The target was a bacterial mRNA interferase.

Target sequence: MPLRGEVWTVNLNPTQGHEQAKERPCVVLSNDVMNTRMGLSIVVPLTGTPHYLKSGRLSPALVAIFAPEGGCTKDSYAMAYQVRTVDHSRFRTQLGKLSRGTLEKIVYSVKQIIE

Starting binder sequence: MNIDVNLETLSEEDRDLAFMALLWLIDATKNGDAEGAQKAVNLLMELAAKSPPGSPVRRVRVKEVERDGKLVPVYESYEYIKN

Folding the sequences together gives this model.
Amino acid sequence: MPLRGEVWTVNLNPTQGHEQAKERPCVVLSNDVMNTRMGLSIVVPLTGTPHYLKSGRLSPALVAIFAPEGGCTKDSYAMAYQVRTVDHSRFRTQLGKLSRGTLEKIVYSVKQIIE
Amino acid sequence: MNIDVNLETLSEEDRDLAFMALLWLIDATKNGDAEGAQKAVNLLMELAAKSPPGSPVRRVRVKEVERDGKLVPVYESYEYIKN
């Protein structure tokens, strides 16, 4: 049962368009009422590849997760623009859990994309 | 139809759940997942029913479209409404 703030490897195949494909670390963003009731969760995939603005700042669509937080073996970046729902059958291995502060940054980044 | 959620009166947990249900509805609409879209709408309506009438509200606009002889909900827009 994936719970909020946990980091899991997730099978993202099949995908559409520019969505992230293959097994990839993902952060569980959905709250635990949804996680326990619905058989699916909302996740944000991670990438190992940062993207910087001309100012030198990390893109606001990415949230840095510095190793070893969340069980990440290398510095990773949550791709807020790739937020999606996934069925619980796609979850593979739990890697760890993020701090509340890092999770809140990811929620905030997703809110900025939607709102 | 309009689903109006008064976010100031909901608990922090219910406000977060409403946002998750909105994300779910948007994703289900994008993916053509009619069952998922209906479940997300039902959750938003449940949360809207828990919020007292008043302002300000967050309004989720949903339209119904015909697919395979059935009306399915489709996300349209999201806005903030003040009085």

Every structure and every effect on binding described here was computed, not measured.

Round 1 paired the binder edits D27→E and E46→R. D27, in the first helix, lay against target R84 and T85 and hydrogen-bonded to T85, including its backbone; E46, in the second helix, had no lasting target contact. The variant ranked far worse and could not be placed reliably on the target. The longer glutamate may have overshot T85, though the charge reversal at 46 could also have contributed.

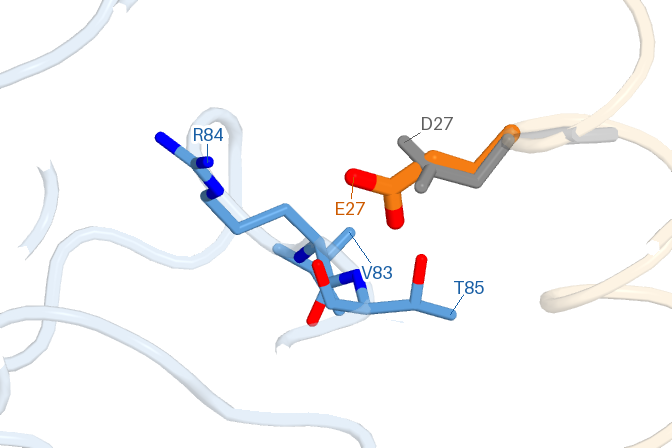
D27→E overlaid on the earlier pose near target V83, R84 and T85, with the old side chain gray, the new one orange and target residues blue. These views use one predicted model apiece and draw its polar contacts as dashes; some don't hold up in repeat predictions, and the text doesn't count them.

Round 2 combined L23→I and Y78→H. L23, in the first helix, touched target I42, V110 and I114, while Y78, on the third strand, rested on target E115. Computed binding went up, and this became the working design. I23 kept only I42, but H78 lay against I114 and hydrogen-bonded to its backbone. That bond may have outweighed the lost packing, although neither edit was tested alone.

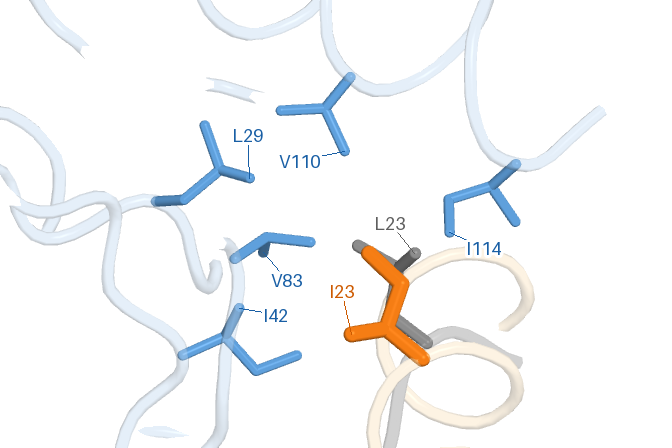
L23→I among target L29, I42, V83, V110 and I114.

Round 3 tried R58→Y on the second strand, where the arginine lay against target E115 and formed a salt bridge with it. Predicted binding was much weaker, and the binder's position became uncertain. This version of the binder may have depended on the charge pair, which tyrosine cannot form.

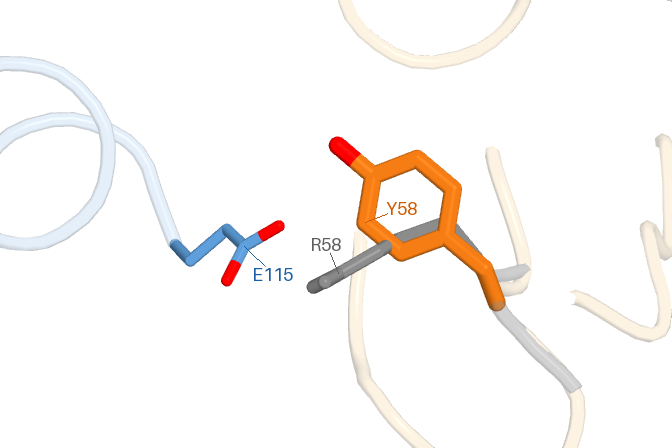
R58→Y overlaid on the earlier pose beside target E115.

Round 4 made D16→M and H78→E. D16, in the first helix, formed a salt bridge with target R4 and a hydrogen bond with N31; H78 bonded to the target's I114 backbone. The pair underperformed badly in silico, with no dependable binding arrangement. Methionine cannot replace the aspartate's polar links, and glutamate would bring negative charge near target E115, so either edit could have been responsible.

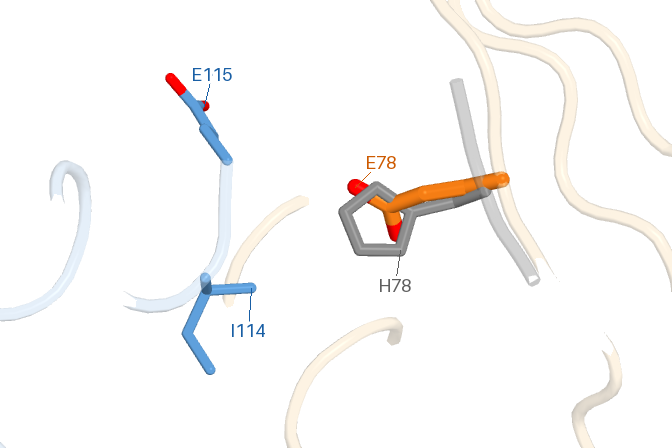
H78→E overlaid on the earlier pose near target I114 and E115.

Round 5 joined F19→H with R58→Y. F19, in the first helix, sat against target V110, K111, I114 and E115, and R58 paired with E115. Computed binding fell sharply, and the model settled on no clear complex. Histidine is smaller and more polar than phenylalanine, but R58→Y alone had done similar damage, so the cost of H19 remained unknown.

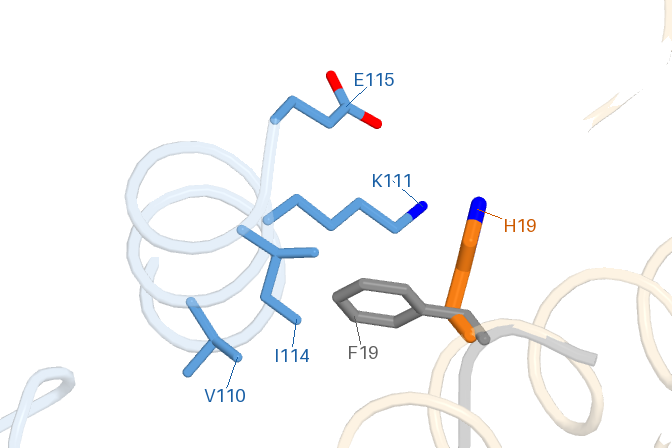
F19→H beside target V110, K111, I114 and E115.

Round 6 introduced D16→N and L17→Q. D16 held target R4 and N31, and its neighbor L17 touched target V33. The design ranked far worse, without a trustworthy placement. Asparagine preserves aspartate's shape but not its charge, suggesting that the salt bridge mattered, though the polar glutamine may have shared the blame.

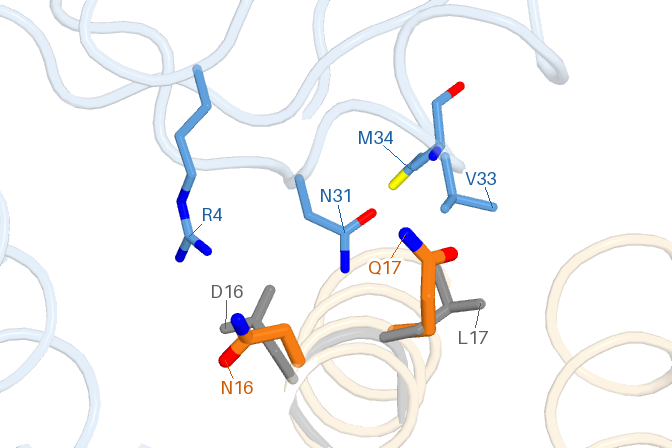
D16→N and L17→Q overlaid on the earlier pose near target R4, N31, V33 and M34.

Round 7 tested L17→V alone, shortening the side chain that met target V33. Predicted binding was far weaker. V17 still touched V33, so the contacts did not explain the drop; valine's shorter reach and lower preference for helices were possible causes.

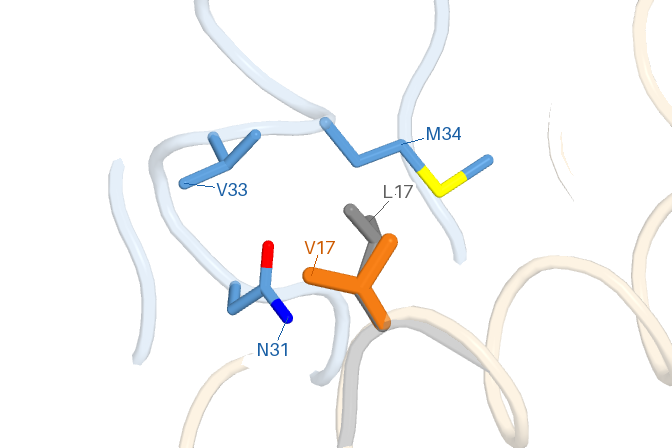
L17→V near target N31, V33 and M34.

Round 8 made A21→M and W24→L in the first helix. A21 had no persistent contact, whereas W24 spread across target M34, M38, L40 and T85. The variant outperformed the working design in silico and replaced it. M21 now covered M34 and M38, and L24 retained L40 and T85. Binder K39 also reached target M38, while binder M20 lost target L29. Two flexible nonpolar side chains may have fitted this patch better than one rigid ring, but their separate effects were unresolved.

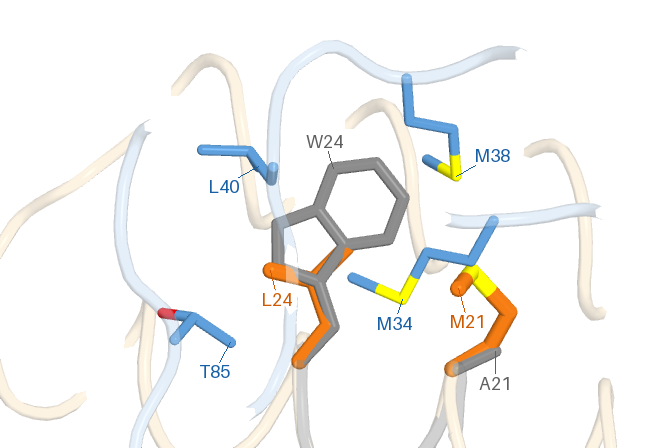
A21→M and W24→L against target M34, M38, L40 and T85.

Round 9 tried L17→Y, placing an aromatic ring where leucine touched target V33. Computed binding went down steeply. Y17 kept V33, and binder L24 and L43 gained target M38, but binder L22 lost target I114. The bulky ring may have shifted the helix toward one side of the site at the other's expense.

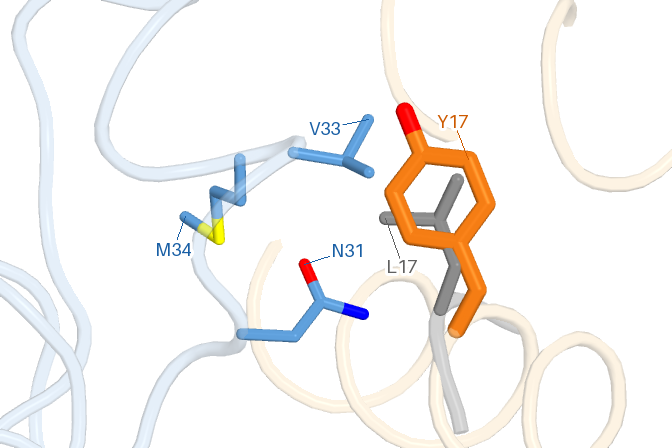
L17→Y near target N31, V33 and M34.

Round 10 combined L22→I and I23→V, at first-helix positions touching target I114 and I42, respectively. The result ranked far below the working design. I22 only grazed I114, V23 kept I42, and binder M20 regained target L29. Branching close to the backbone at 22 and a smaller side chain at 23 plausibly loosened the nonpolar packing.

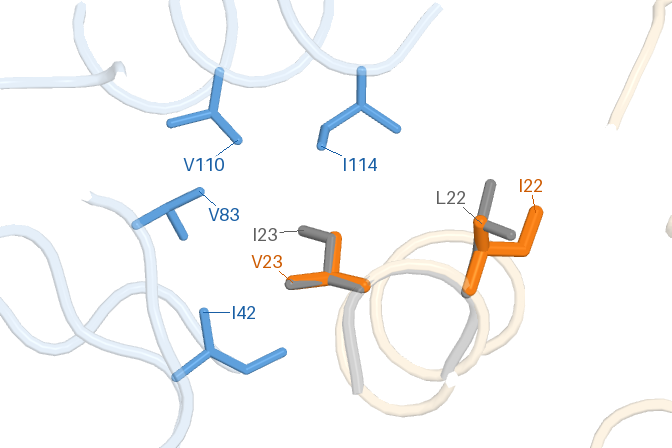
L22→I and I23→V near target I42, V83, V110 and I114.

Round 11 paired D16→K with L24→T. D16 was linked to target R4 and N31, and L24 rested on target L40 and T85. Predicted binding weakened greatly, leaving the binder's placement in doubt. Lysine would be expected to repel R4, and threonine offers L40 less nonpolar surface; either could have hurt.

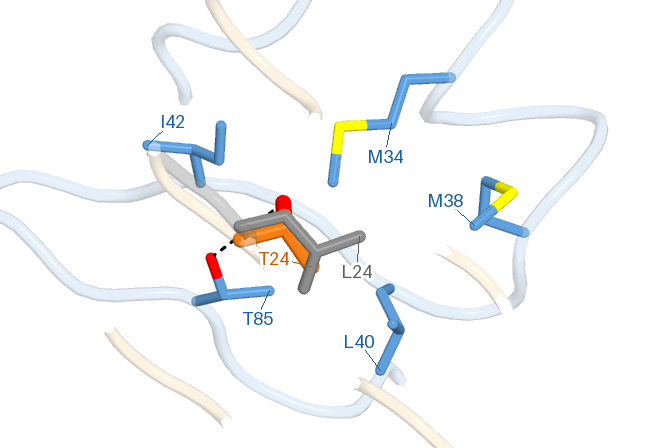
L24→T near target M34, M38, L40, I42 and T85.

Round 12 made M20→S and M21→A in the first helix. M20 touched target S30 and I42, and M21 covered target M34 and M38. Computed binding dropped heavily. S20 hydrogen-bonded to the N31 backbone and touched M34, while A21 only brushed M34. Binder L17, I23 and L24 picked up contacts, and L22 lost target I114. The rearrangement apparently could not make up for the buried surface of the methionines.

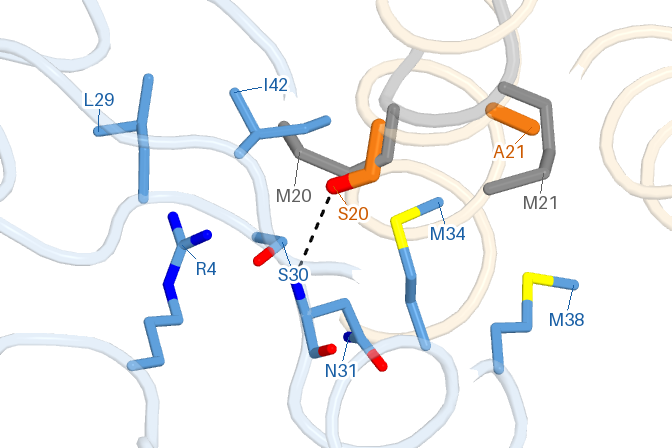
M20→S and M21→A near target R4, L29, S30, N31, M34, M38 and I42.

Round 13 combined L17→Q and R58→N, replacing the residues that touched target V33 and paired with target E115. The variant ranked worse. Q17 traded V33 for a hydrogen bond to target N31, and N58 made no sustained contact, probably being too short to reach E115. The complex persisted with Q17 here, hinting that D16→N had contributed to round 6, although the surrounding sequence differed.

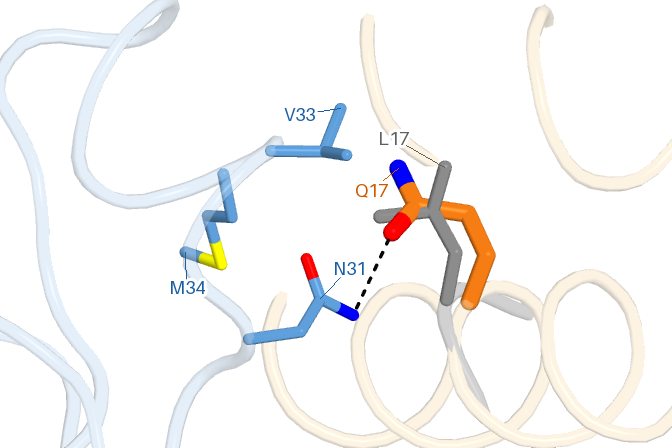
L17→Q near target N31, V33 and M34.

Round 14 tried L17→F and I26→V. L17 met target V33, and I26, farther along the same helix, just grazed target I114. The pair strongly underperformed in silico. F17 spread over V33, M34 and M38, and binder L43 reached M38, but V26 had no regular contact and binder L22 lost I114. This resembled Y17, again suggesting that a ring displaced the helix, though V26 may have added to the loss.

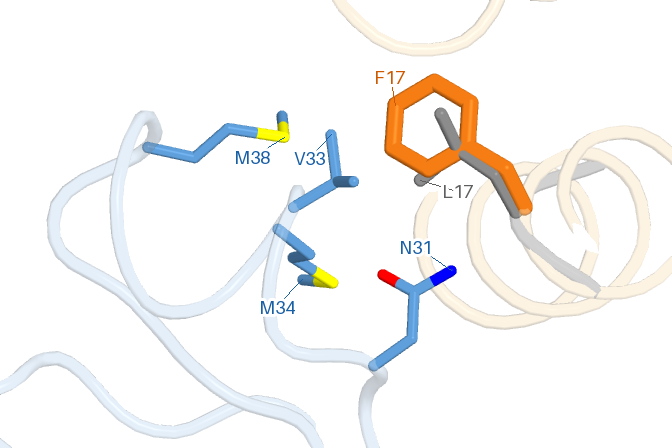
L17→F against target N31, V33, M34 and M38.

Round 15 tested Y80→P on the third strand, where the tyrosine lay against target E115. Predicted binding was weaker. P80 no longer held the target, although binder M20 recovered target L29. Proline removed the ring's packing and, lacking a backbone NH, may also have disturbed the strand.

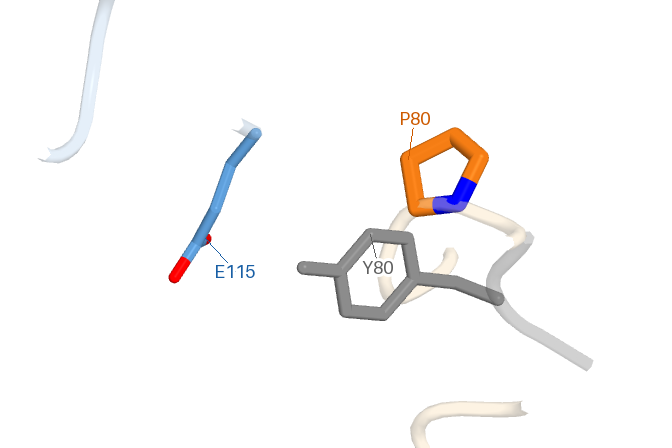
Y80→P beside target E115.

Round 16 made D27→S, at the residue that touched target R84 and hydrogen-bonded to T85. Computed binding went far down. S27 lost the hydrogen bonds and R84, retaining only faint contact with T85. Together with round 1, this suggested that the site suited a carboxylate at aspartate's particular reach.

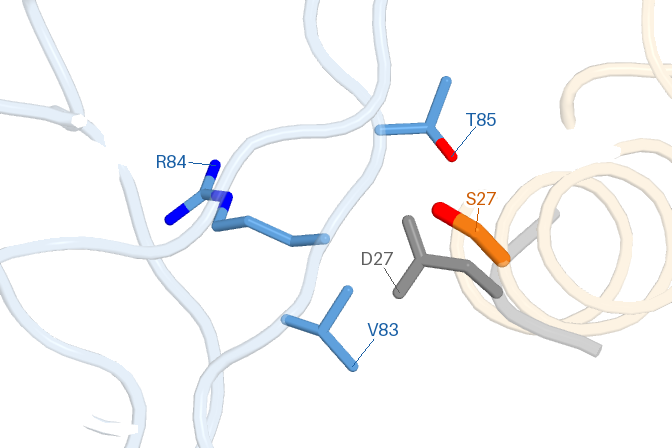
D27→S near target V83, R84 and T85.

Round 17 joined F19→M and M20→K. F19 covered target V110, K111, I114 and E115, while M20 touched target S30 and I42. The design ranked much worse, and no convincing complex emerged. Burying a charge near I42 was probably costly, but losing the broad phenyl ring could have mattered too.

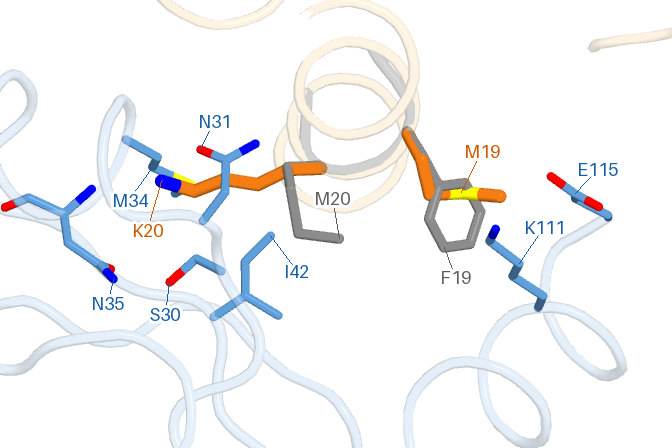
F19→M and M20→K overlaid on the earlier pose near target S30, N31, M34, N35, I42, K111 and E115.

Round 18 paired D16→Y with K39→I. D16 engaged target R4 and N31; K39, in the second helix, touched target M38 and hydrogen-bonded to its backbone. Predicted binding was far weaker. Y16 lay against R4, N31 and V107 and hydrogen-bonded to R4 and the L29 backbone, while I39 and binder L43 touched M38. The added packing seemingly did not repay the loss of the salt bridge and K39's hydrogen bond.

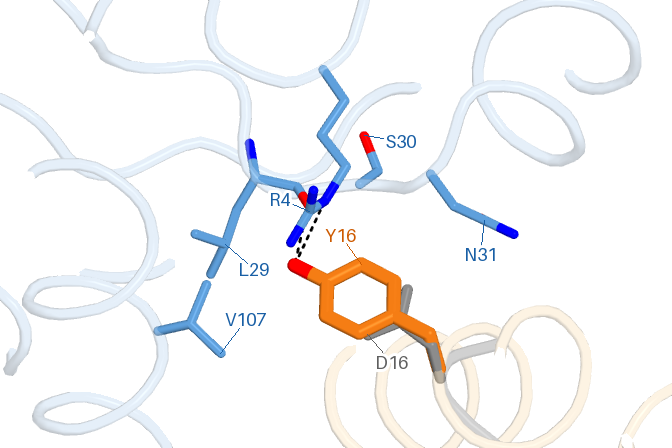
D16→Y among target R4, L29, S30, N31 and V107.

Round 19 returned to R58→Y, again replacing the salt-bridge partner of target E115. Computed binding went up, and the variant became the working design. Y58 lay against E115 and hydrogen-bonded to it, and binder I23 gained target I114. The only differences from the round 3 variant were A21→M and W24→L, which may have seated the binder well enough for tyrosine to substitute for the charge pair.

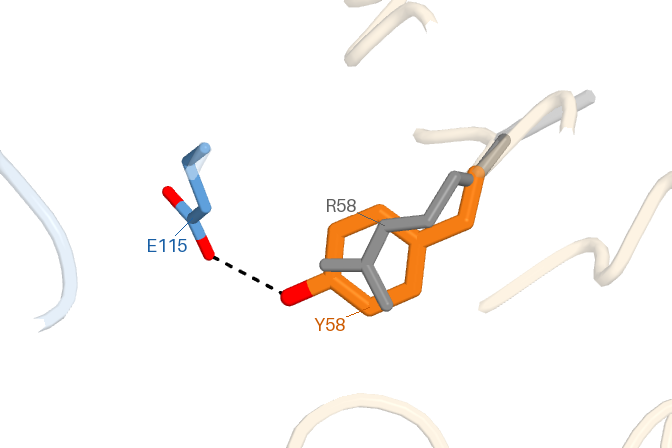
R58→Y beside target E115.

This last design was the best overall, carrying A21→M, L23→I, W24→L, R58→Y and Y78→H. It ranked far better than the start, and its interface was predicted with confidence.

Final binder sequence: MNIDVNLETLSEEDRDLAFMMLILLIDATKNGDAEGAQKAVNLLMELAAKSPPGSPVYRVRVKEVERDGKLVPVYESHEYIKN

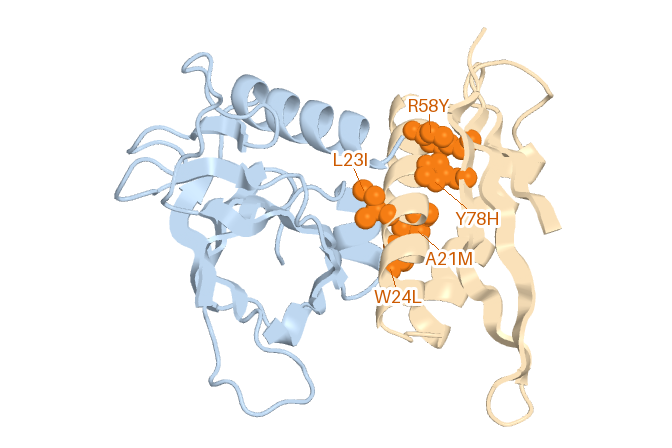
The final complex, with the target pale blue, the binder pale orange and side chains that differ from the start as orange spheres.

The predictions favored a binder helix with a nonpolar face between two aspartates: D16 for target R4 and N31, and D27 for target R84 and T85. Between them, the preferred side chains were leucine at 17 for target V33, methionines at 20 and 21 for target I42, M34 and M38, and leucine at 24 near target T85. Binder F19, L22 and I23 covered the area around target I114. On the strands, the predictions favored H78 bonding to the target's I114 backbone, with Y80 and a long hydrogen-bond donor at 58 meeting target E115; tyrosine at 58 helped only once M21 and L24 were present.

The predictions disfavored replacing either aspartate, putting valine or a ring at 17, introducing small or polar residues into the nonpolar face, and placing proline at 80, though several of these lessons rested on paired edits. Extra contacts did not ensure stronger predicted binding when they displaced a salt bridge or the packing on target I114.